Designing a minibinder against a Devosia acetyltransferase

The binder covers a surface of a GNAT family N-acetyltransferase from Devosia where helices, strands and loops meet. Aromatic side chains lie among charged and polar ones on the helices and strands, and one of the loops is rich in acidic residues.

Target sequence: MAQARVAPQGVTFRAANAEDVDAIVDIFGRSRAVAMPFLPKLHTAEEDRGFIAGVISEARVTLVSLDKPIGFMAETEGWIDHLYLHPDFRGRGIGEALVRQAMARQGRLQLWCFAENYPARRFYERLSFAIERQTSGDNEEGLPDILYVWQREPA

The binder has 65 residues and is largely helical, with a short tail after its fourth helix.

Starting binder sequence: MLSDEEIKEKYERLGLRYVAKFYGAMTPKAKEKVDEFLDETEDLDPEERREEFKDFIRHVFMYRF

Here is the predicted structure of the unmutated complex.
Amino acid sequence: MAQARVAPQGVTFRAANAEDVDAIVDIFGRSRAVAMPFLPKLHTAEEDRGFIAGVISEARVTLVSLDKPIGFMAETEGWIDHLYLHPDFRGRGIGEALVRQAMARQGRLQLWCFAENYPARRFYERLSFAIERQTSGDNEEGLPDILYVWQREPA
Amino acid sequence: MLSDEEIKEKYERLGLRYVAKFYGAMTPKAKEKVDEFLDETEDLDPEERREEFKDFIRHVFMYRF
């Protein structure tokens, strides 16, 4: 079945476009501040906005809305590049629904996750992502991260 | 040392548009790693180099989970 996961009443999924940049930047900033307080502050608000505009132009970005945008997922071939939900809307199966949409489109998915982001690690491991590689922080943040991989099992 | 505009033009000519688009937002550490990658991959086939660069930059710069 190619039908998207049935969402709670009022929750919708659509492709993001350039007009969604500010809403997505707000979700991006709020979610990261709550979920990853350990991150160094490396970038200005304007730099974050330019980054998000680039993501919207280069990736498949699915926007999740209730009355207003509440989350998004950015995906490229073989990758989930970003997945963020507004903090007030976590724990409702929305993140799983987004990931399963990506799984329906692709037979293999990868993502990088900071080692200290334990809730994200538990989430992806429950969805059958497995640790492929770990690093000591060869990234601009200088923090350990983990490459997770999911692959569809043969029938 | 090239100016930011000259660096942007260099990367656009190499087909590395993503770097050119975001180069100004990179930290000095990220820029250094990009320069090292380009030096270390100078002899790669251009298409292979672009594919390896995508994976590299995704790890180094792309605002991970």

All structures and effects on binding described here come from computation, not measurement. Each variant makes one or more substitutions in the incumbent, the best binder so far, and is compared with it.

1. What follows from Ala25Leu in helix 2 together with Asp55Glu in helix 4? The pair is computed to be favorable, and this variant becomes the incumbent. Leu25 keeps alanine's contacts with target His43 and Glu47 and also reaches Phe51. Where Asp55 only grazes target Trp79, Glu55 lies against Trp79, Trp112 and Leu147, makes a backbone hydrogen bond with Trp112 and forms a salt bridge with Arg133. Extra reach plausibly helps at both sites, though their contributions cannot be separated.

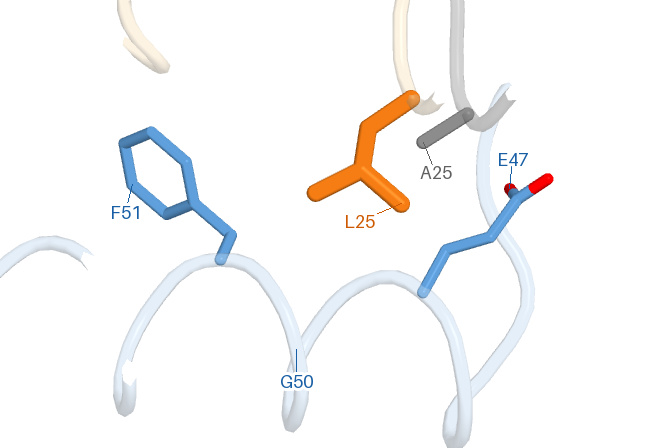
Ala25Leu, with the old side chain gray, the new one orange, and target Glu47, Gly50 and Phe51 blue. Only one of the repeated predictions is pictured each time, with dashes for its possible hydrogen bonds; some don't hold up in repeat predictions, and the text doesn't count them.

2. How does the binder fare with Leu25Tyr and, in the tail, Phe61Arg? It is expected to be a far weaker binder and is set aside. In the incumbent, both original side chains rest on target Phe51, whereas the variant cannot be placed reliably on the target. A bulkier ring or a new charge may disrupt that hydrophobic cluster.

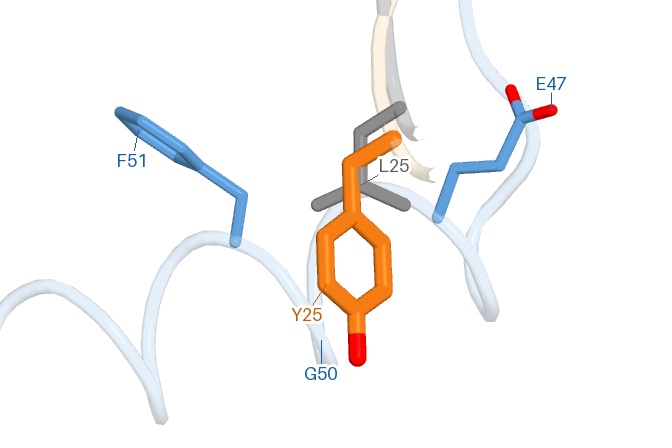
Leu25Tyr beside target Glu47, Gly50 and Phe51.

3. What about Lys54Arg in helix 4 with Phe65Gln at the C-terminus? This variant outperforms the incumbent in silico, so both substitutions carry forward. Lys54 hardly meets the target, while Arg54 hydrogen-bonds to the backbone of its Glu77. Gln65 gives up phenylalanine's packing against target Leu83, Leu111 and Cys113 but keeps the backbone bond to Phe114, adding hydrogen bonds to Tyr124 and the backbones of Ile80 and Trp112. An amide may suit the polar groups in this pocket, although Arg54 could also account for the gain.

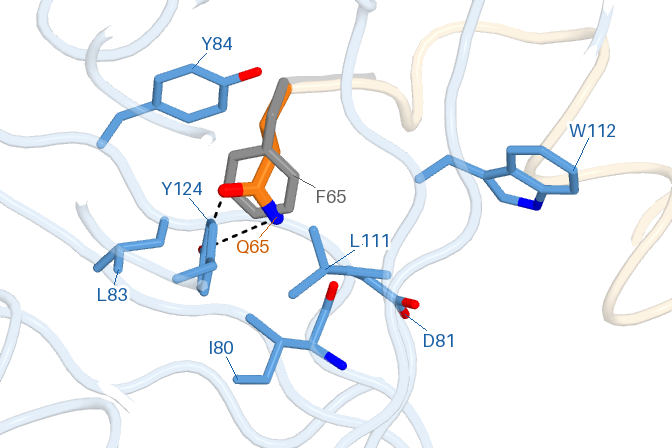
Phe65Gln among target Ile80, Leu83, Leu111, Trp112 and Tyr124.

4. Where does Lys33Val in helix 3 lead when joined by Arg64His and Gln65Arg? The calculation strongly disfavors the combination, and the incumbent stays. The substitutions remove the side chains that link binder Lys33 to target Asp138, Arg64 to target Glu141 and Asp145, and Gln65 to target Tyr124. No dependable bound structure emerges, so the blame cannot be divided.

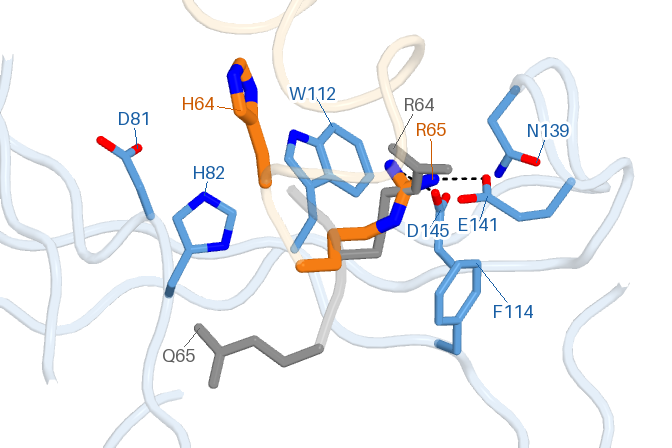
Gln65Arg and Arg64His near target His82, Trp112, Phe114, Glu141 and Asp145.

5. What is the effect of Lys21Arg in helix 2, Val60Ile at the end of helix 4 and Met62Pro in the tail? The variant underperforms in silico and is dropped. Arg21 still touches target Glu58 but lacks lysine's salt bridge to it. Ile60 loses the backbone hydrogen bond to target Glu140, and Pro62 leaves target Phe28 and Phe51, touching only His43 and Glu140. Proline's rigid ring may reshape the tail, but any of these losses could matter.

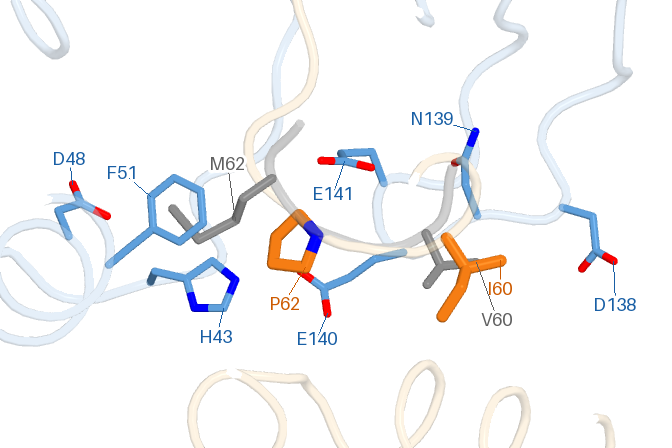
Met62Pro and Val60Ile with target His43, Phe51, Asn139 and Glu140.

6. Does Thr27Asn, in the loop after helix 2, make a difference? It is computed to be unfavorable, so threonine remains. Thr27 hydrogen-bonds to target Glu140, whereas Asn27 only brushes Glu140 and Leu42. Binder Lys29 and Ala30 also lose contact with that glutamate. Both side chains can donate hydrogen bonds, which suggests that threonine's geometry is what counts.

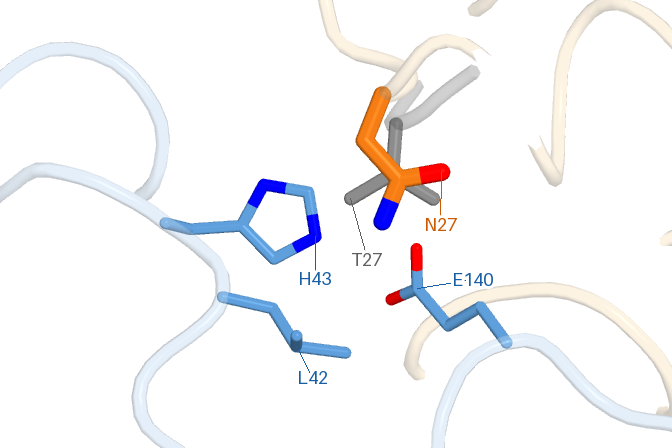
Thr27Asn beside target Leu42, His43 and Glu140.

7. How does Gln65Tyr do on its own? The result is expected to be a weaker binder, and Gln65 is retained. Glutamine's hydrogen bonds with target Ile80, Trp112, Phe114 and Tyr124 give way to a backbone hydrogen bond with Tyr84. The long, rigid phenol apparently cannot settle where the flexible amide does.

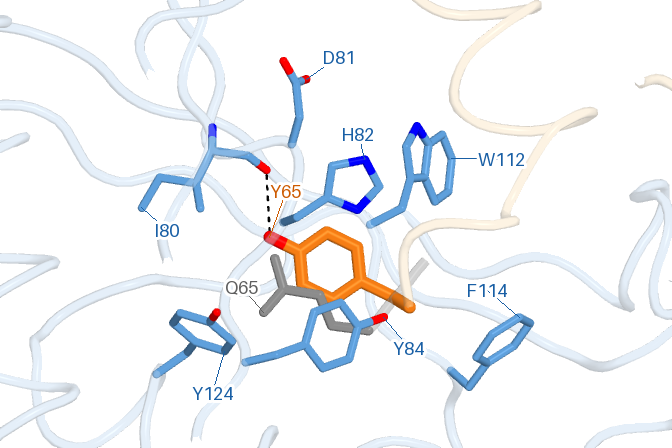
Gln65Tyr among target Ile80, Tyr84, Trp112, Phe114 and Tyr124.

8. What happens with the neighboring tail substitutions Phe61Leu and Met62Val? They are computed to be highly unfavorable and are not kept. In the incumbent, Phe61 contacts target Phe51 and Glu140, while Met62 spans target Phe28, His43 and Phe51. The variant's position on the target is uncertain. Both replacements are hydrophobic but smaller, so this patch probably requires reach and shape as well as nonpolar character.

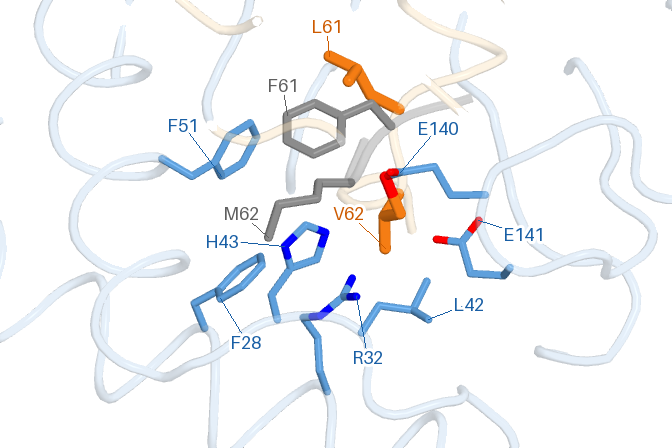
Met62Val and Phe61Leu near target Phe28, His43, Phe51 and Glu140.

9. What does Arg64Lys do in the tail? The calculation favors it, making this variant the new incumbent. Like arginine, Lys64 lies against target Trp112 and Phe114 and forms salt bridges with Glu141 and Asp145. Its backbone hydrogen bond moves from target Tyr84 to Arg32. Binder Tyr63 also gains contacts with target Phe28 and Arg32, although Met62 loses some packing. The slimmer end of lysine may let the tail sit better.

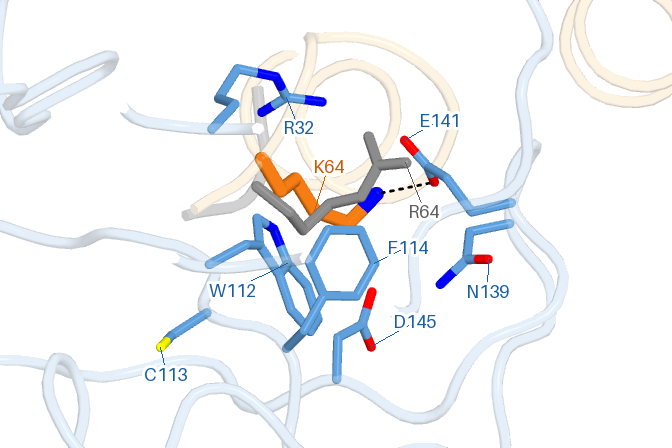
Arg64Lys with target Arg32, Trp112, Phe114, Glu141 and Asp145.

10. And Lys64Leu at the same position? This variant underperforms in silico, leaving lysine in place. Leu64 preserves the packing against target Trp112 and Phe114 and the backbone bond with Arg32, but cannot form salt bridges with Glu141 and Asp145. A short, wholly nonpolar side chain seems a poor match for the polar rim of this site.

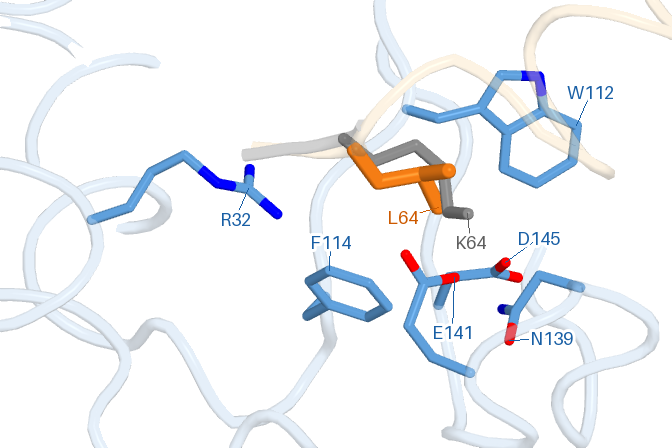
Lys64Leu beside target Arg32, Trp112, Phe114, Glu141 and Asp145.

11. How do Glu55Trp and Gln65Arg perform together? A much weaker binder is expected, and neither is adopted. Trp55 still packs against target Trp79, Trp112 and Leu147, but loses the salt bridge to Arg133 and the backbone bond with Trp112. Arg65 rests on target Tyr84, without glutamine's hydrogen bonds to Phe114 and Tyr124. Both sites trade specific polar interactions for bulk, a likely source of the decline.

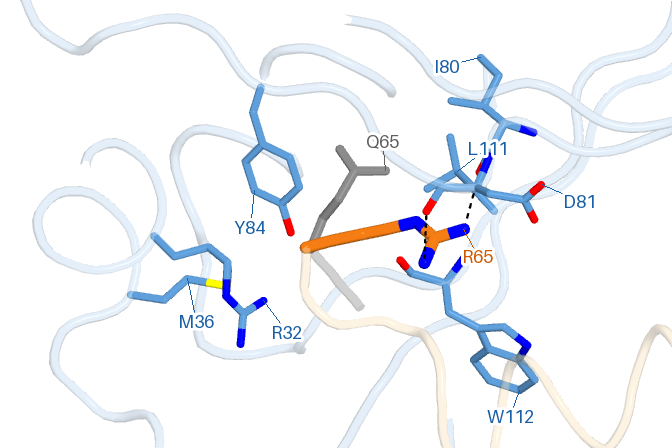
Gln65Arg near target Arg32, Met36, Tyr84 and Trp112.

12. What comes of Tyr18Lys in helix 2 with Tyr63Asn in the tail? The pair is disfavored by the calculation, and the incumbent holds. Tyr18 makes little contact, and Lys18 gains a salt bridge with target Glu58. However, Tyr63 sits among target Phe28, Arg32, His43 and Phe51 and hydrogen-bonds to Asp48, while Asn63 merely skims Glu141. Losing the ring's packing probably outweighs the new charge pair.

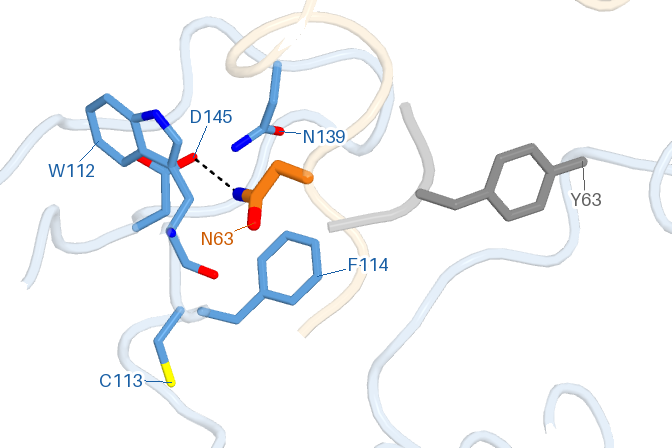
Tyr63Asn, with the old binder laid onto the new pose, and target Trp112, Phe114, Asn139 and Asp145.

13. What if Lys21Arg is combined with Met62Leu and Tyr63Asp? The set is computed to be unfavorable and is discarded. Arg21 again lacks the salt bridge to target Glu58, while Leu62 keeps methionine's contact with target Phe51. Asp63 forms a salt bridge with target Arg32, but loses tyrosine's packing on His43 and Phe51 and brings negative charge near Glu140 and Glu141. Lost contacts and repulsion may both contribute.

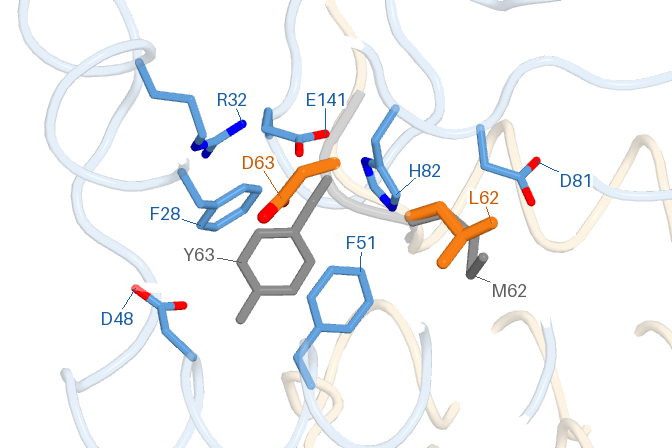
Tyr63Asp and Met62Leu among target Phe28, Arg32, Phe51 and Glu141.

14. How does Arg58Leu in helix 4, paired with Tyr63Phe, compare? The calculation finds it about level with the incumbent, which stays. Leu58 keeps arginine's packing on target Trp79 but loses its bonds to Thr76 and Asp81, which now hydrogen-bond to binder Arg54 and Tyr18, respectively. Phe63 loses the bond to target Asp48, stays on Phe51 and shifts toward Asp81 and His82. The tyrosine hydroxyl appears dispensable here, though the substitutions could be offsetting each other.

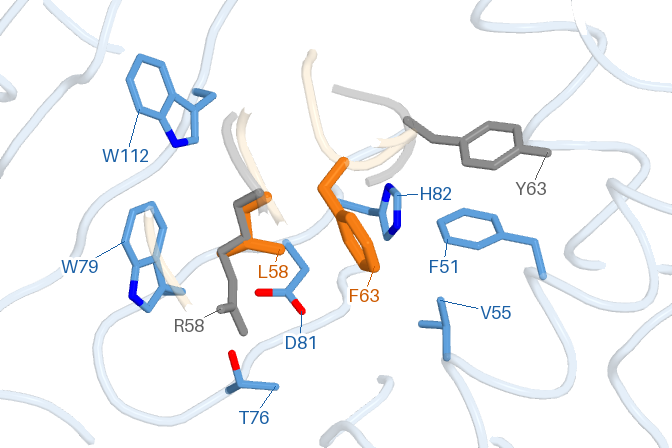
Tyr63Phe and Arg58Leu with target Phe51, Thr76, Trp79, Asp81 and His82.

15. What does the charge reversal Lys64Glu bring? Predicted binding is about unchanged, and Lys64 is kept. Glu64 loses the salt bridges to target Glu141 and Asp145 and sits near their like charges, yet it retains the packing on Trp112 and Phe114 and gains a hydrogen bond to Asn139. Positive charge therefore seems unnecessary. Taken with the leucine result, this points to a flexible chain with a polar tip.

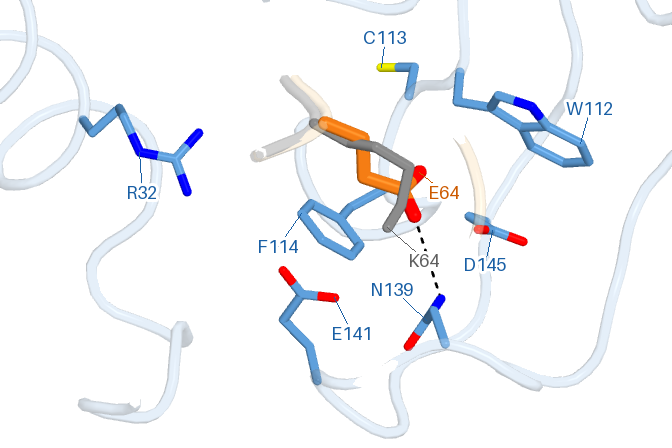
Lys64Glu beside target Trp112, Phe114, Asn139, Glu141 and Asp145.

16. What is the consequence of Met26Asp, just after helix 2? The variant underperforms by a wide margin in silico, so methionine stays. Met26 only grazes target Glu140, and Asp26 has no lasting target contact, so direct contacts explain little. Elsewhere, binder Arg17 and Lys21 lose their salt bridges to target Glu58. Methionine may support the binder's own fold, or a new negative charge near the acidic loop may shift the binder.

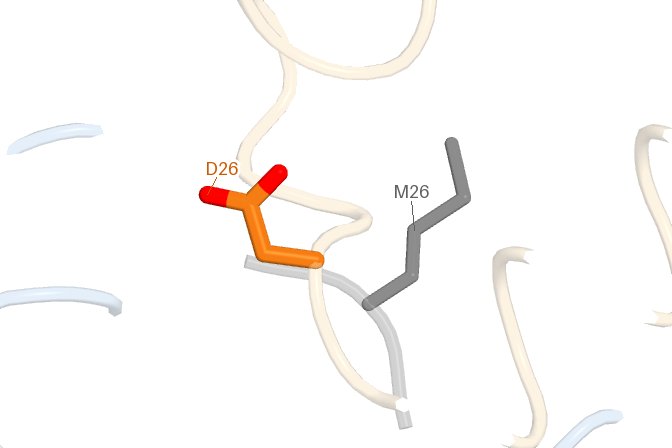
Met26Asp, with the old binder laid onto the new pose and no target residue near enough to draw.

17. How does Tyr18Met fare with Lys33Leu and Phe37Lys in helix 3? The calculation strongly favors this variant, and it becomes the incumbent. Met18 loses tyrosine's faint contact with the target, and position 37 has no persistent target contact before or after. Leu33 stays on target Asn139 but gives up the salt bridge to Asp138. In the tail, Phe61 and Met62 gain packing on target His43, and Met62 replaces Tyr63 against target Phe28. These shifts do not clearly explain so large a gain, and no single substitution can be credited.

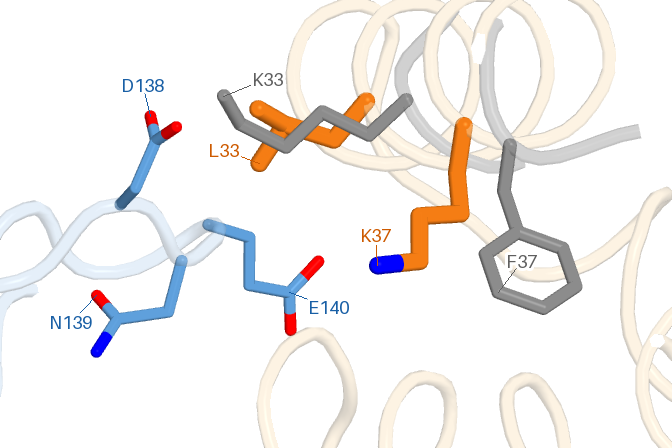
Lys33Leu and Phe37Lys with target Asp138, Asn139 and Glu140.

This last variant is the best overall and is expected to be a far stronger binder than the starting design. It carries Tyr18Met, Ala25Leu, Lys33Leu, Phe37Lys, Lys54Arg, Asp55Glu, Arg64Lys and Phe65Gln.

Final binder sequence: MLSDEEIKEKYERLGLRMVAKFYGLMTPKAKELVDEKLDETEDLDPEERREEFREFIRHVFMYKQ

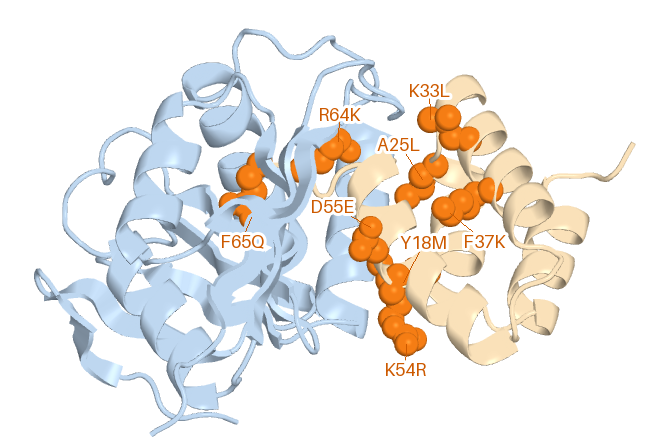
The whole final complex, with the target pale blue, the binder pale orange and the side chains that differ from the start as orange spheres.

The predictions favor an interface carried by helix 4 and the tail, with support from helix 2. Around target Phe51, the preferred design gathers sizeable hydrophobic side chains: Phe22, Leu25, Phe61, Met62 and an aromatic ring at 63. Along the target's strands, it combines packing with polar bonds. Glu55 reaches target Trp79, Trp112 and Arg133, and Gln65 bonds to the strand backbone and target Tyr124. Position 64, against target Trp112 and Phe114, does best with lysine or glutamate among the residues tried. Binder His59, never varied, also packs on that tryptophan.

At the edges, the predictions favor keeping Thr27 against target Glu140, Met26 beside it, and Lys21 opposite target Glu58. Binder Met18, Leu33 and Lys37 are favored as a group. The clearest things to avoid are aspartate at 26, asparagine at 27, leucine at 64 and tyrosine at 65, each disfavored on its own. Combined substitutions argue less directly against arginine at 65, small polar residues at 63, and shrinking or charging the hydrophobic pair at 61 and 62.